Side-chain changes in a minibinder against ribonuclease VapC

The target was the bacterial ribonuclease VapC: MLVEAFRADAPRHAHCRRWLDDAFDSRAPFAVSRLVLSAVVRITTSTRFYQSPSSLDEAFGFCADILAQHNCRLVEPGDGHWRIFERLCLETQTRGPMVTDAWFAALAIEWDCEWITLDRDFARFPGLRWRAP

The starting design was a 79-residue minibinder: RPVLIEADPLGDYLFEIYELAQSDDEDVRRRGREALRLARAAMSSEAGMEALREFLEENYDEMNDDEKALAERLLRYLQ

Predicted complex (target, then binder):
């Protein structure tokens, strides 16, 4: 979602950018984690995945713009996160690369957030509220 | 309730595809390298997204179990 809002060449850029701008202009808070912002930097600067990758200045500039919004809230794992994360993995038999998805699902559950994702695979996690942008 | 926003699932799938492109199995490696090329195109174009979807559908029956599991997740994402 954030990568598509940032990269003008992404197929769903116009939709994701508008959604993000609407979130900035809303009276309601929106949340990000630092790990999600680090993933934006990792993905967008990758020469393995982009012919014209973003510069570090561009990627961190986008993260700074998000963090500067008055209604932006940082969400990090609290004391209950690990227990929720373990429960999700055991209940759904989540292994290997998908463990990171369970980690974010647990973060959203812990803080009673709605997870905004383009990936319908998150429907597998019980107790997760999610929707597409 | 506040919303919590993700980065990009395709970027994470690209790391998994890259691992297949490094496989010791020649057929898995060949399919993984083509999937990686198409996934890079999918990062930047709708035509690339369609080409990746078609490749996964056309090659699904030849894939091993690990490849099929990733392909199914990618196909759900690409819809």
């Amino acid at each position: 979602m954030l990568v598509e809002a940032f990269r003008a060449d992404a197929p769903r850029h116009a939709h994701c950018r508008r959604w993000l701008d609407d979130a900035f202009d809303s009276r309601a808070p929106f949340a990000v984690s630092r790990l999600v912002l680090s993933a934006v930097v990792r993905i967008t600067t990758s020469t393995r995945f982009y012919q014209s990758p973003s510069s570090l200045d561009e990627a961190f500039g986008f993260c700074a713009d998000i963090l500067a919004q008055h209604n932006c809230r940082l969400v990090e794992p609290g004391d209950g996160h690990w227990r929720i994360f373990e429960r999700l993995c055991l209940e759904t038999q989540t292994r290997g690369p998908m463990v990171t998805d369970a980690w974010f699902a647990a973060l959203a559950i812990e803080w009673d957030c709605e997870w905004i994702t383009l990936d319908r695979d998150f429907a597998r996690f019980p107790g997760l509220r999610w929707r597409a942008p | 309730r506040p919303v919590l926003i993700e980065a990009d699932p395709l970027g994470d799938y690209l790391f998994e595809i890259y691992e297949l492109a490094q496989s010791d199995d020649e057929d898995v490696r060949r399919r993984g390298r083509e999937a990686l090329r198409l996934a890079r195109a999918a990062m930047s174009s709708e035509a690339g997204m369609e080409a990746l979807r078609e490749f996964l559908e056309e090659n699904y029956d030849e894939m091993n179990d690990d490849e099929k599991a990733l392909a199914e997740r990618l196909l759900r994402y690409l819809q």

At the site, binder residues 2 to 7 formed an extended segment, hydrogen bonded to the target's backbone at its N-terminus, Ala31, Glu114 and Ile116. The binder's helices covered the neighbouring surface, including target Arg42, Arg48, Phe49 and Tyr50, the loop around target Pro11, and an acidic patch at target Asp119 and Asp121. All structures were predicted, and the binding outcomes were computed from their interfaces rather than measured. Each variant was made from the best design so far, called the incumbent, and compared with it.

Variant 1. With F15D+M43F+S45W+R73W, predicted affinity was lower. Binder Phe15 had rested against target Arg42 and Phe49, binder Met43 against target Tyr50, and binder Arg73 had formed a salt bridge with target Asp121. Binder Ser45 had only grazed the target. The variant could not be placed reliably, so the loss could not be traced to any one change. The starting design stayed.

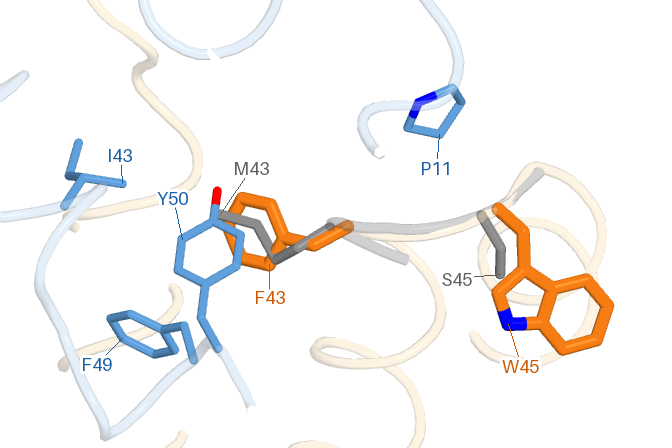
M43F and S45W are shown with old side chains in gray, new ones in orange, and target Pro11, Ile43, Phe49 and Tyr50 in blue. Only one of the repeated predictions is pictured each time, with dashes for its possible hydrogen bonds; only those that persist from model to model count as bonds in the text.

Variant 2. S45L left predicted binding essentially unchanged. In this binder loop, serine had brushed target Asp9 and Pro11, and leucine only brushed Pro11. The larger hydrophobic side chain apparently found little surface to bury, and it was not kept.

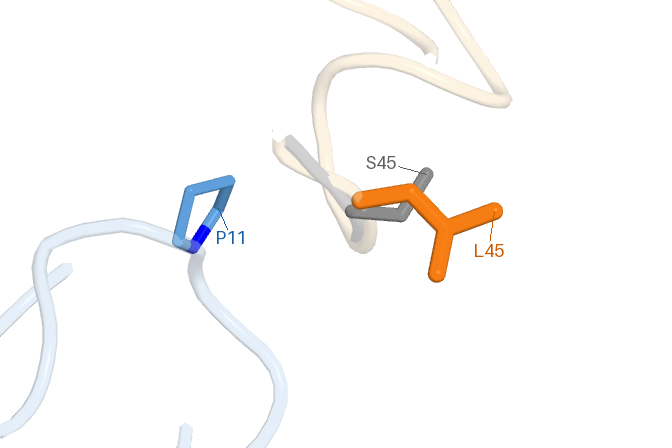
S45L is shown beside target Pro11.

Variant 3. E46A came out ahead in the prediction and became the incumbent. Glu46, in the binder's third helix, had leaned on target Pro11, which alanine scarcely reached. A carboxylate gives up favourable contact with water when it lies against a nonpolar ring, so removing it may have helped. The gain came despite the loss of the salt bridge between binder Arg73 and target Asp121.

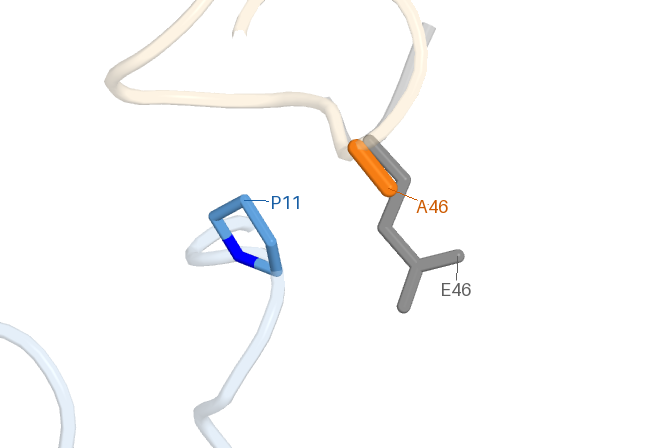
E46A is shown next to target Pro11.

Variant 4. P9A+G11A+F15D+D24E improved the modelled interface, and all four changes were carried forward. In the binder's first helix, Asp15 replaced aromatic packing with salt bridges to target Arg42 and Arg48, while binder Asp12 lost its own bridge to that Arg42. Binder Ala11 set a methyl group against target Ile43 and Phe49, which glycine had hardly met. Binder Ala9 kept the contact with target Asp119, binder Glu24 made no lasting contact, and binder Arg73 regained its salt bridge. Charge pairing and closer packing were both plausible contributors, but neither was tested alone.

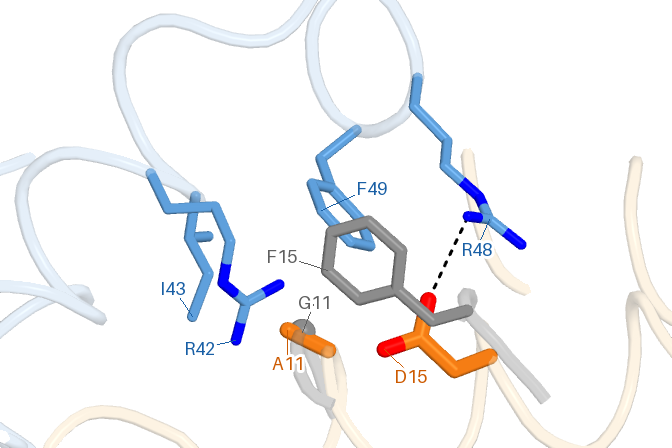
F15D and G11A are shown with target Arg42, Ile43, Arg48 and Phe49.

Variant 5. For A7I+S44H+R73H+L78Y, predicted affinity was far lower, and the incumbent stood. Binder Ala7 had lain against target Val36 while bonding to the backbone of the target's first three residues, so a branched isoleucine may have crowded it. The changes also replaced binder Ser44 and Arg73, the polar partners of target Asp9 and Asp121, and the peripheral binder Leu78. No dependable bound arrangement emerged, leaving the cause uncertain.

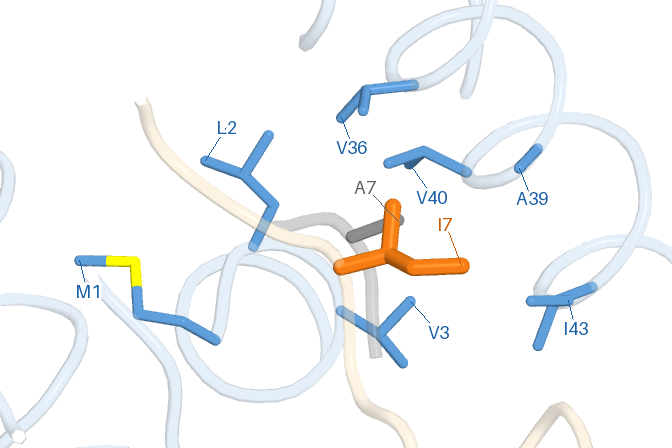
A7I is shown among target Met1, Leu2, Val3, Val36, Ala39, Val40 and Ile43.

Variant 6. E6T+Y13H was expected to reduce affinity and was dropped. Binder Glu6 had hydrogen bonded to target Thr117 and paired backbones with target Ile116. Threonine lost both interactions, although its side chain bonded to the Ile116 backbone. Binder His13 lost the hydrogen bond and packing that tyrosine had made with target Asp119. New bonds from binder Asp8 to target Met1 and Thr117 apparently did not compensate.

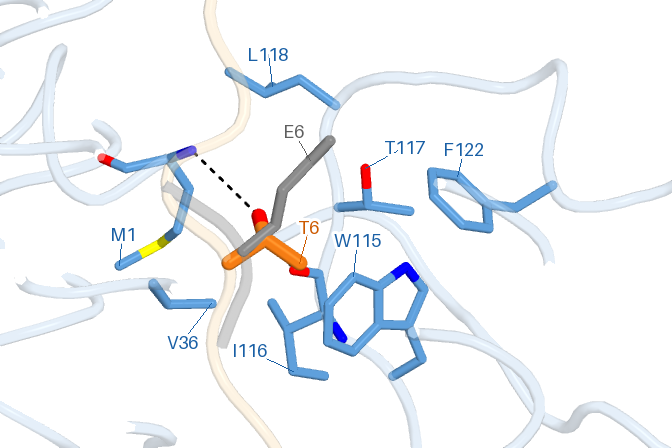
E6T is shown with target Met1, Trp115, Ile116, Thr117 and Leu118.

Variant 7. R1G+S44T gave higher predicted affinity, and both changes were kept. Removing binder Arg1 gave up a salt bridge with target Asp112 but also took a positive charge away from target Arg129, and neighbouring binder Pro2 gained packing on target Phe30 and Ala31. In the binder's second helix, Thr44 lost serine's hydrogen bond to target Asp9, stayed against that residue and also reached target Tyr50. Better packing or less repulsion may have outweighed the lost polar bonds.

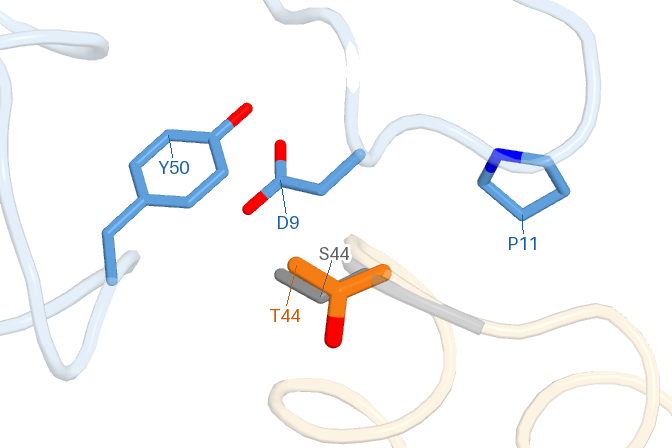
S44T is shown near target Asp9, Pro11 and Tyr50.

Variant 8. After R76E, predicted binding was reduced, so arginine stayed. Arg76, in the binder's fourth helix, had only skimmed target Arg120 and Asp121, whereas glutamate formed a salt bridge with Arg120. Elsewhere, binder Glu6 lost a hydrogen bond to the backbone of target Leu118 and came close to the like charge of target Asp119. Those shifts, or the extra negative charge beside an acidic patch, may have cost more than the bridge returned.

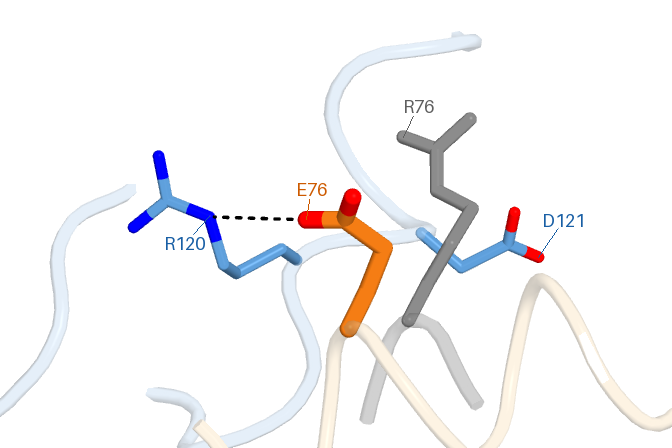
R76E is shown with target Arg120 and Asp121.

Variant 9. T44Y made the modelled interface deteriorate sharply and was rejected. Tyrosine retained threonine's contacts with target Asp9 and Tyr50 and added hydrogen bonds to the backbone of target Phe49 and Gln51. However, binder Arg40 lost its bond to target Thr47, and binder Pro2 left target Phe30 and Ala31. The large ring may have shifted the binder's seating, though the contacts did not readily explain so large a drop.

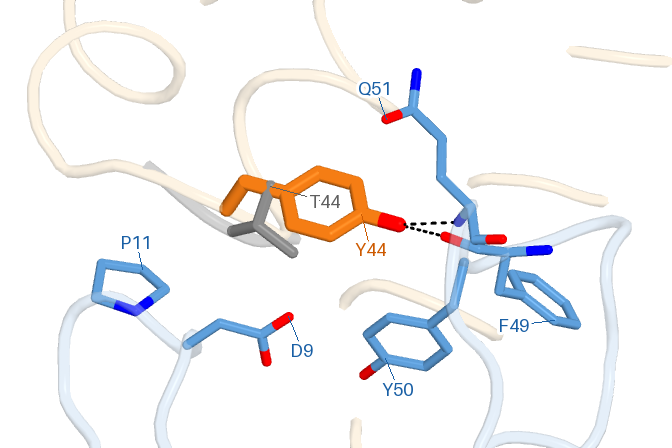
T44Y is shown with target Asp9, Pro11, Phe49, Tyr50 and Gln51.

Variant 10. L36F was expected to enhance affinity and entered the incumbent. Leucine, in the binder's second helix, had made no consistent target contact, but phenylalanine reached target Arg48. An aromatic face suits the flat guanidinium group and long aliphatic stem of arginine, which probably contributed. Binder Arg40 also gained a hydrogen bond to the backbone of target Tyr50.

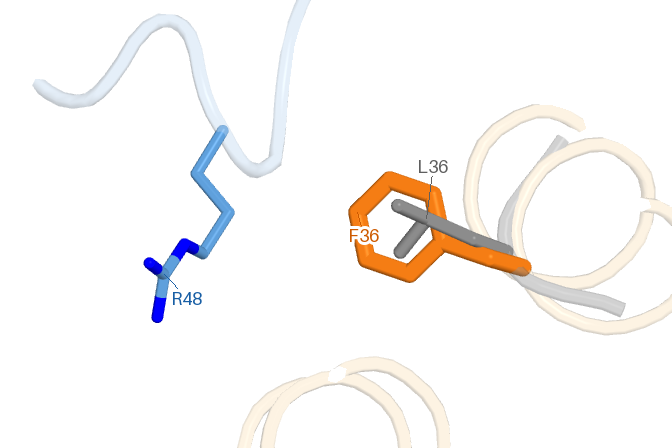
L36F is shown beside target Arg48.

Variant 11. A7E came out behind in the prediction, and alanine was retained. The backbone bonds to target Met1, Leu2 and Val3 survived, but the side chain's contact moved from target Val36 to Ala39. A long, charged group was probably a poor match for this nonpolar spot, where a methyl group had sufficed.

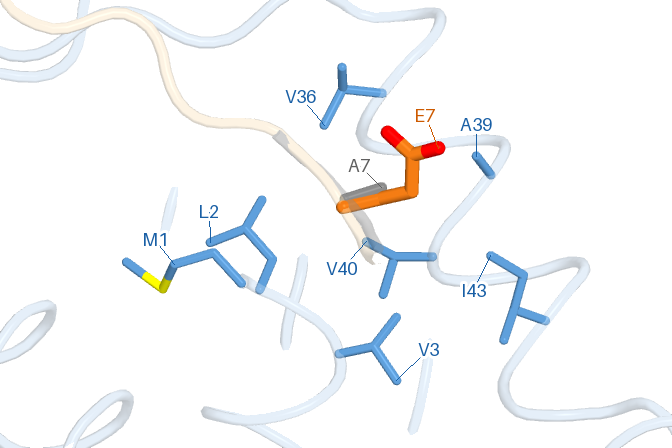
A7E is shown amid target Met1, Leu2, Val3, Val36, Ala39, Val40 and Ile43.

Variant 12. With D8Y+E16D+A42E+R73W, predicted binding was greatly reduced, and nothing was kept. Binder Tyr8 added packing on target Glu4 and Ile43, while binder positions 16 and 42 kept much the same contacts. Binder Trp73 traded the salt bridge with target Asp121 for a hydrogen bond and lay against target Asp119, with which binder Tyr13 lost contact. Binder Ala11 also lost target Phe49. Bulky rings may have displaced useful neighbours, but their effects could not be separated.

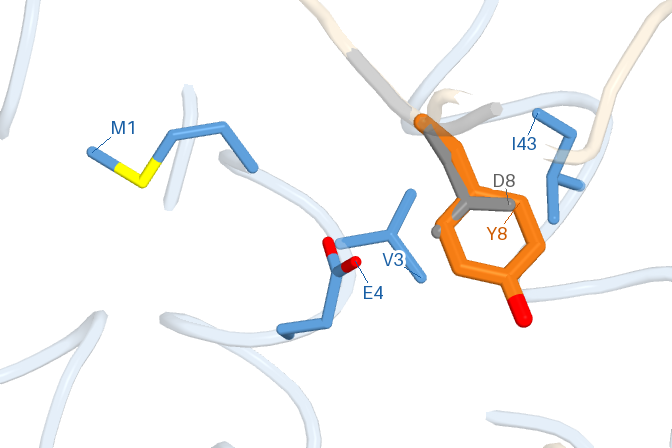
D8Y is shown with target Met1, Val3, Glu4 and Ile43.

Variant 13. D8S+Y13M+E72R improved predicted binding and became the incumbent. Binder Asp8 had sat near the like charge of target Glu4, and serine turned that encounter into a hydrogen bond. Binder Met13 still lay against target Asp119, without tyrosine's hydrogen bond. Binder Arg72, like the glutamate before it, had no stable target partner, but binder Arg73 gained salt bridges to target Asp101 and Asp119. Better charge matching was a reasonable explanation for the set as a whole.

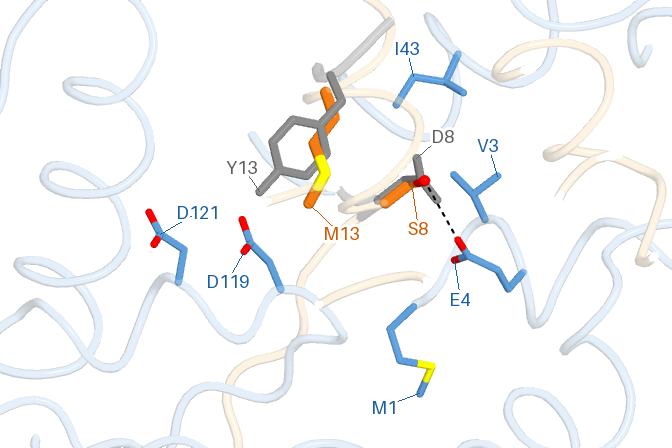
D8S and Y13M are shown with target Val3, Glu4, Asp119 and Asp121.

Variant 14. Under G1R+L4M+A11G+R73K, the modelled interface deteriorated, and the incumbent held. Methionine occupied binder Leu4's hydrophobic pocket but lost target Val32. Binder Gly11 gave up most of the contact with target Ile43 and Phe49, and binder Pro2 slipped off target Phe30 and Ala31. The restored binder Arg1 formed no salt bridge, whereas binder Lys73 paired with target Asp101, Asp119 and Asp121. Lost packing therefore seemed the likelier cause, though no change was isolated.

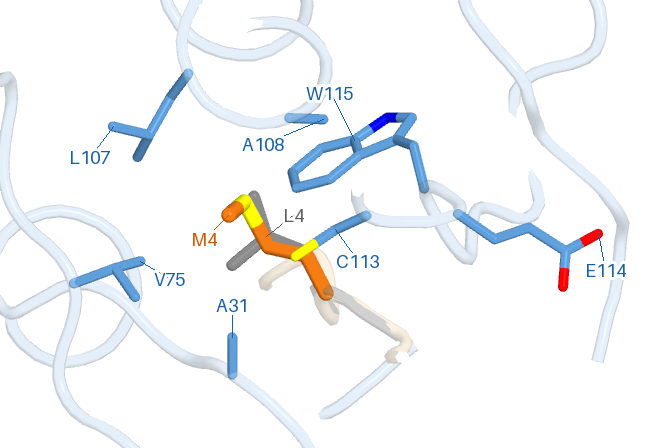
L4M is shown among target Ala31, Val75, Leu107, Ala108, Cys113 and Trp115.

Variant 15. P2M+A7E+M49Q had lower predicted affinity and was set aside. Binder Met2 preserved proline's contacts and additionally reached the target's own Arg73. Binder Gln49 rested on target Pro11 as methionine had, but with a more polar group. Binder Glu7 again met target Ala39, and its earlier result alone made it a natural suspect.

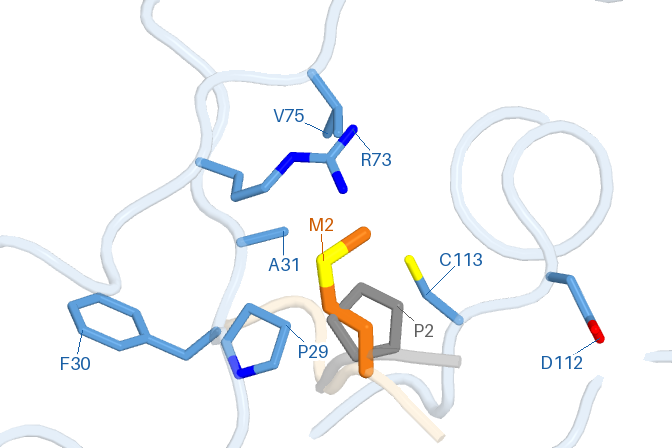
P2M is shown with target Pro29, Phe30, Ala31, Arg73 and Cys113.

Variant 16. L4R+Y18G came out far behind in the prediction and was discarded. Binder Arg4 kept the strand's backbone bonds and found a hydrogen bond to target Ser33, but lost target Val32 and Val75 and brought a charge into a hydrophobic pocket. Binder Pro2 and Val3 lost packing too. Binder Gly18 gave up tyrosine's packing on target Arg48 and may have loosened the first helix. Either change could have been costly.

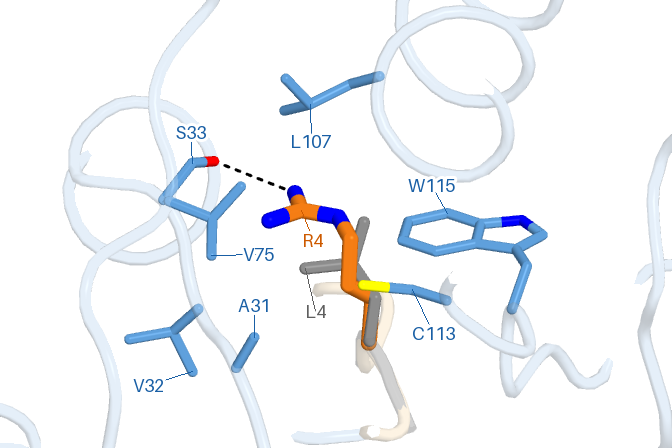
L4R is shown among target Ala31, Val32, Ser33, Val75, Leu107, Cys113 and Trp115.

Variant 17. With P2M alone, predicted affinity was about the same, so proline stayed. Methionine kept the backbone bond to target Glu114 and all of proline's packing, and its extra contact with target Arg73 brought no evident benefit. This pointed to A7E, perhaps with M49Q, as the source of the loss in variant 15.

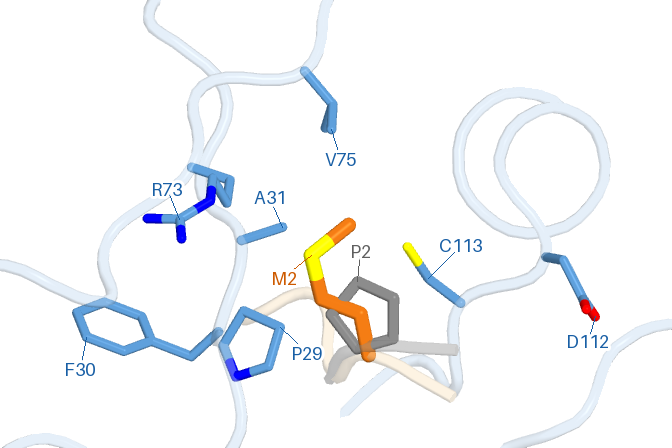
P2M is shown beside target Pro29, Phe30, Ala31, Arg73, Val75, Asp112 and Cys113.

The best design was variant 13, which came out far ahead of the start in the prediction and had a confidently modelled interface. It carried R1G+D8S+P9A+G11A+Y13M+F15D+D24E+L36F+S44T+E46A+E72R.

Its sequence was: GPVLIEASALADMLDEIYELAQSEDEDVRRRGREAFRLARAAMTSAAGMEALREFLEENYDEMNDDEKALARRLLRYLQ

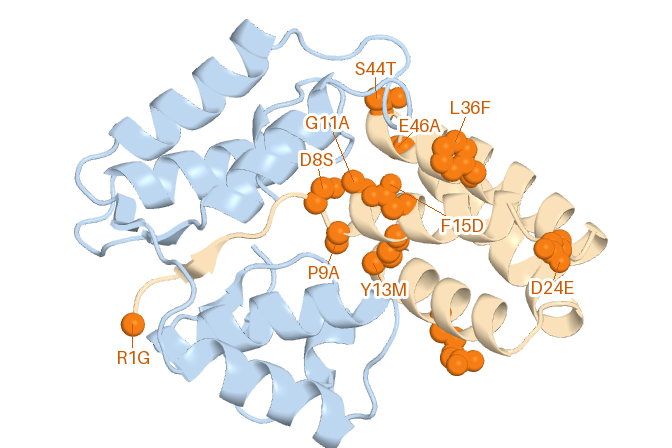
The final complex is shown with the target in pale blue, the binder in pale orange, and side chains that differ from the start as orange spheres.

Against this target, the predictions favoured a binder whose residues 2 to 7 paired with the target's backbone, with hydrophobic Val3, Leu4 and Ile5 in the strand, a hydrogen-bonding Glu6 and a small Ala7. Around target Arg42, Arg48 and Phe49, they favoured alanine at binder position 11, an acid at 15 and aromatic rings at 18 and 36, with binder Arg40 bonding to the target loop's backbone. Neutral binder Ser8 suited target Glu4, basic binder residues 73 and 76 suited the acidic patch, and compact binder Thr44 and Ala46 suited the surface near target Pro11. Of the retained changes, only E46A and L36F were tested alone, so the others were supported only as groups.

The predictions disfavoured glutamate at binder positions 7 and 76 and tyrosine at 44. Less directly, they argued against charge at binder position 4, glycine at 11 or 18, and bulky rings at 8 or 73. An added hydrogen bond or salt bridge did not ensure higher predicted affinity, and had to be weighed against what the rest of the interface lost.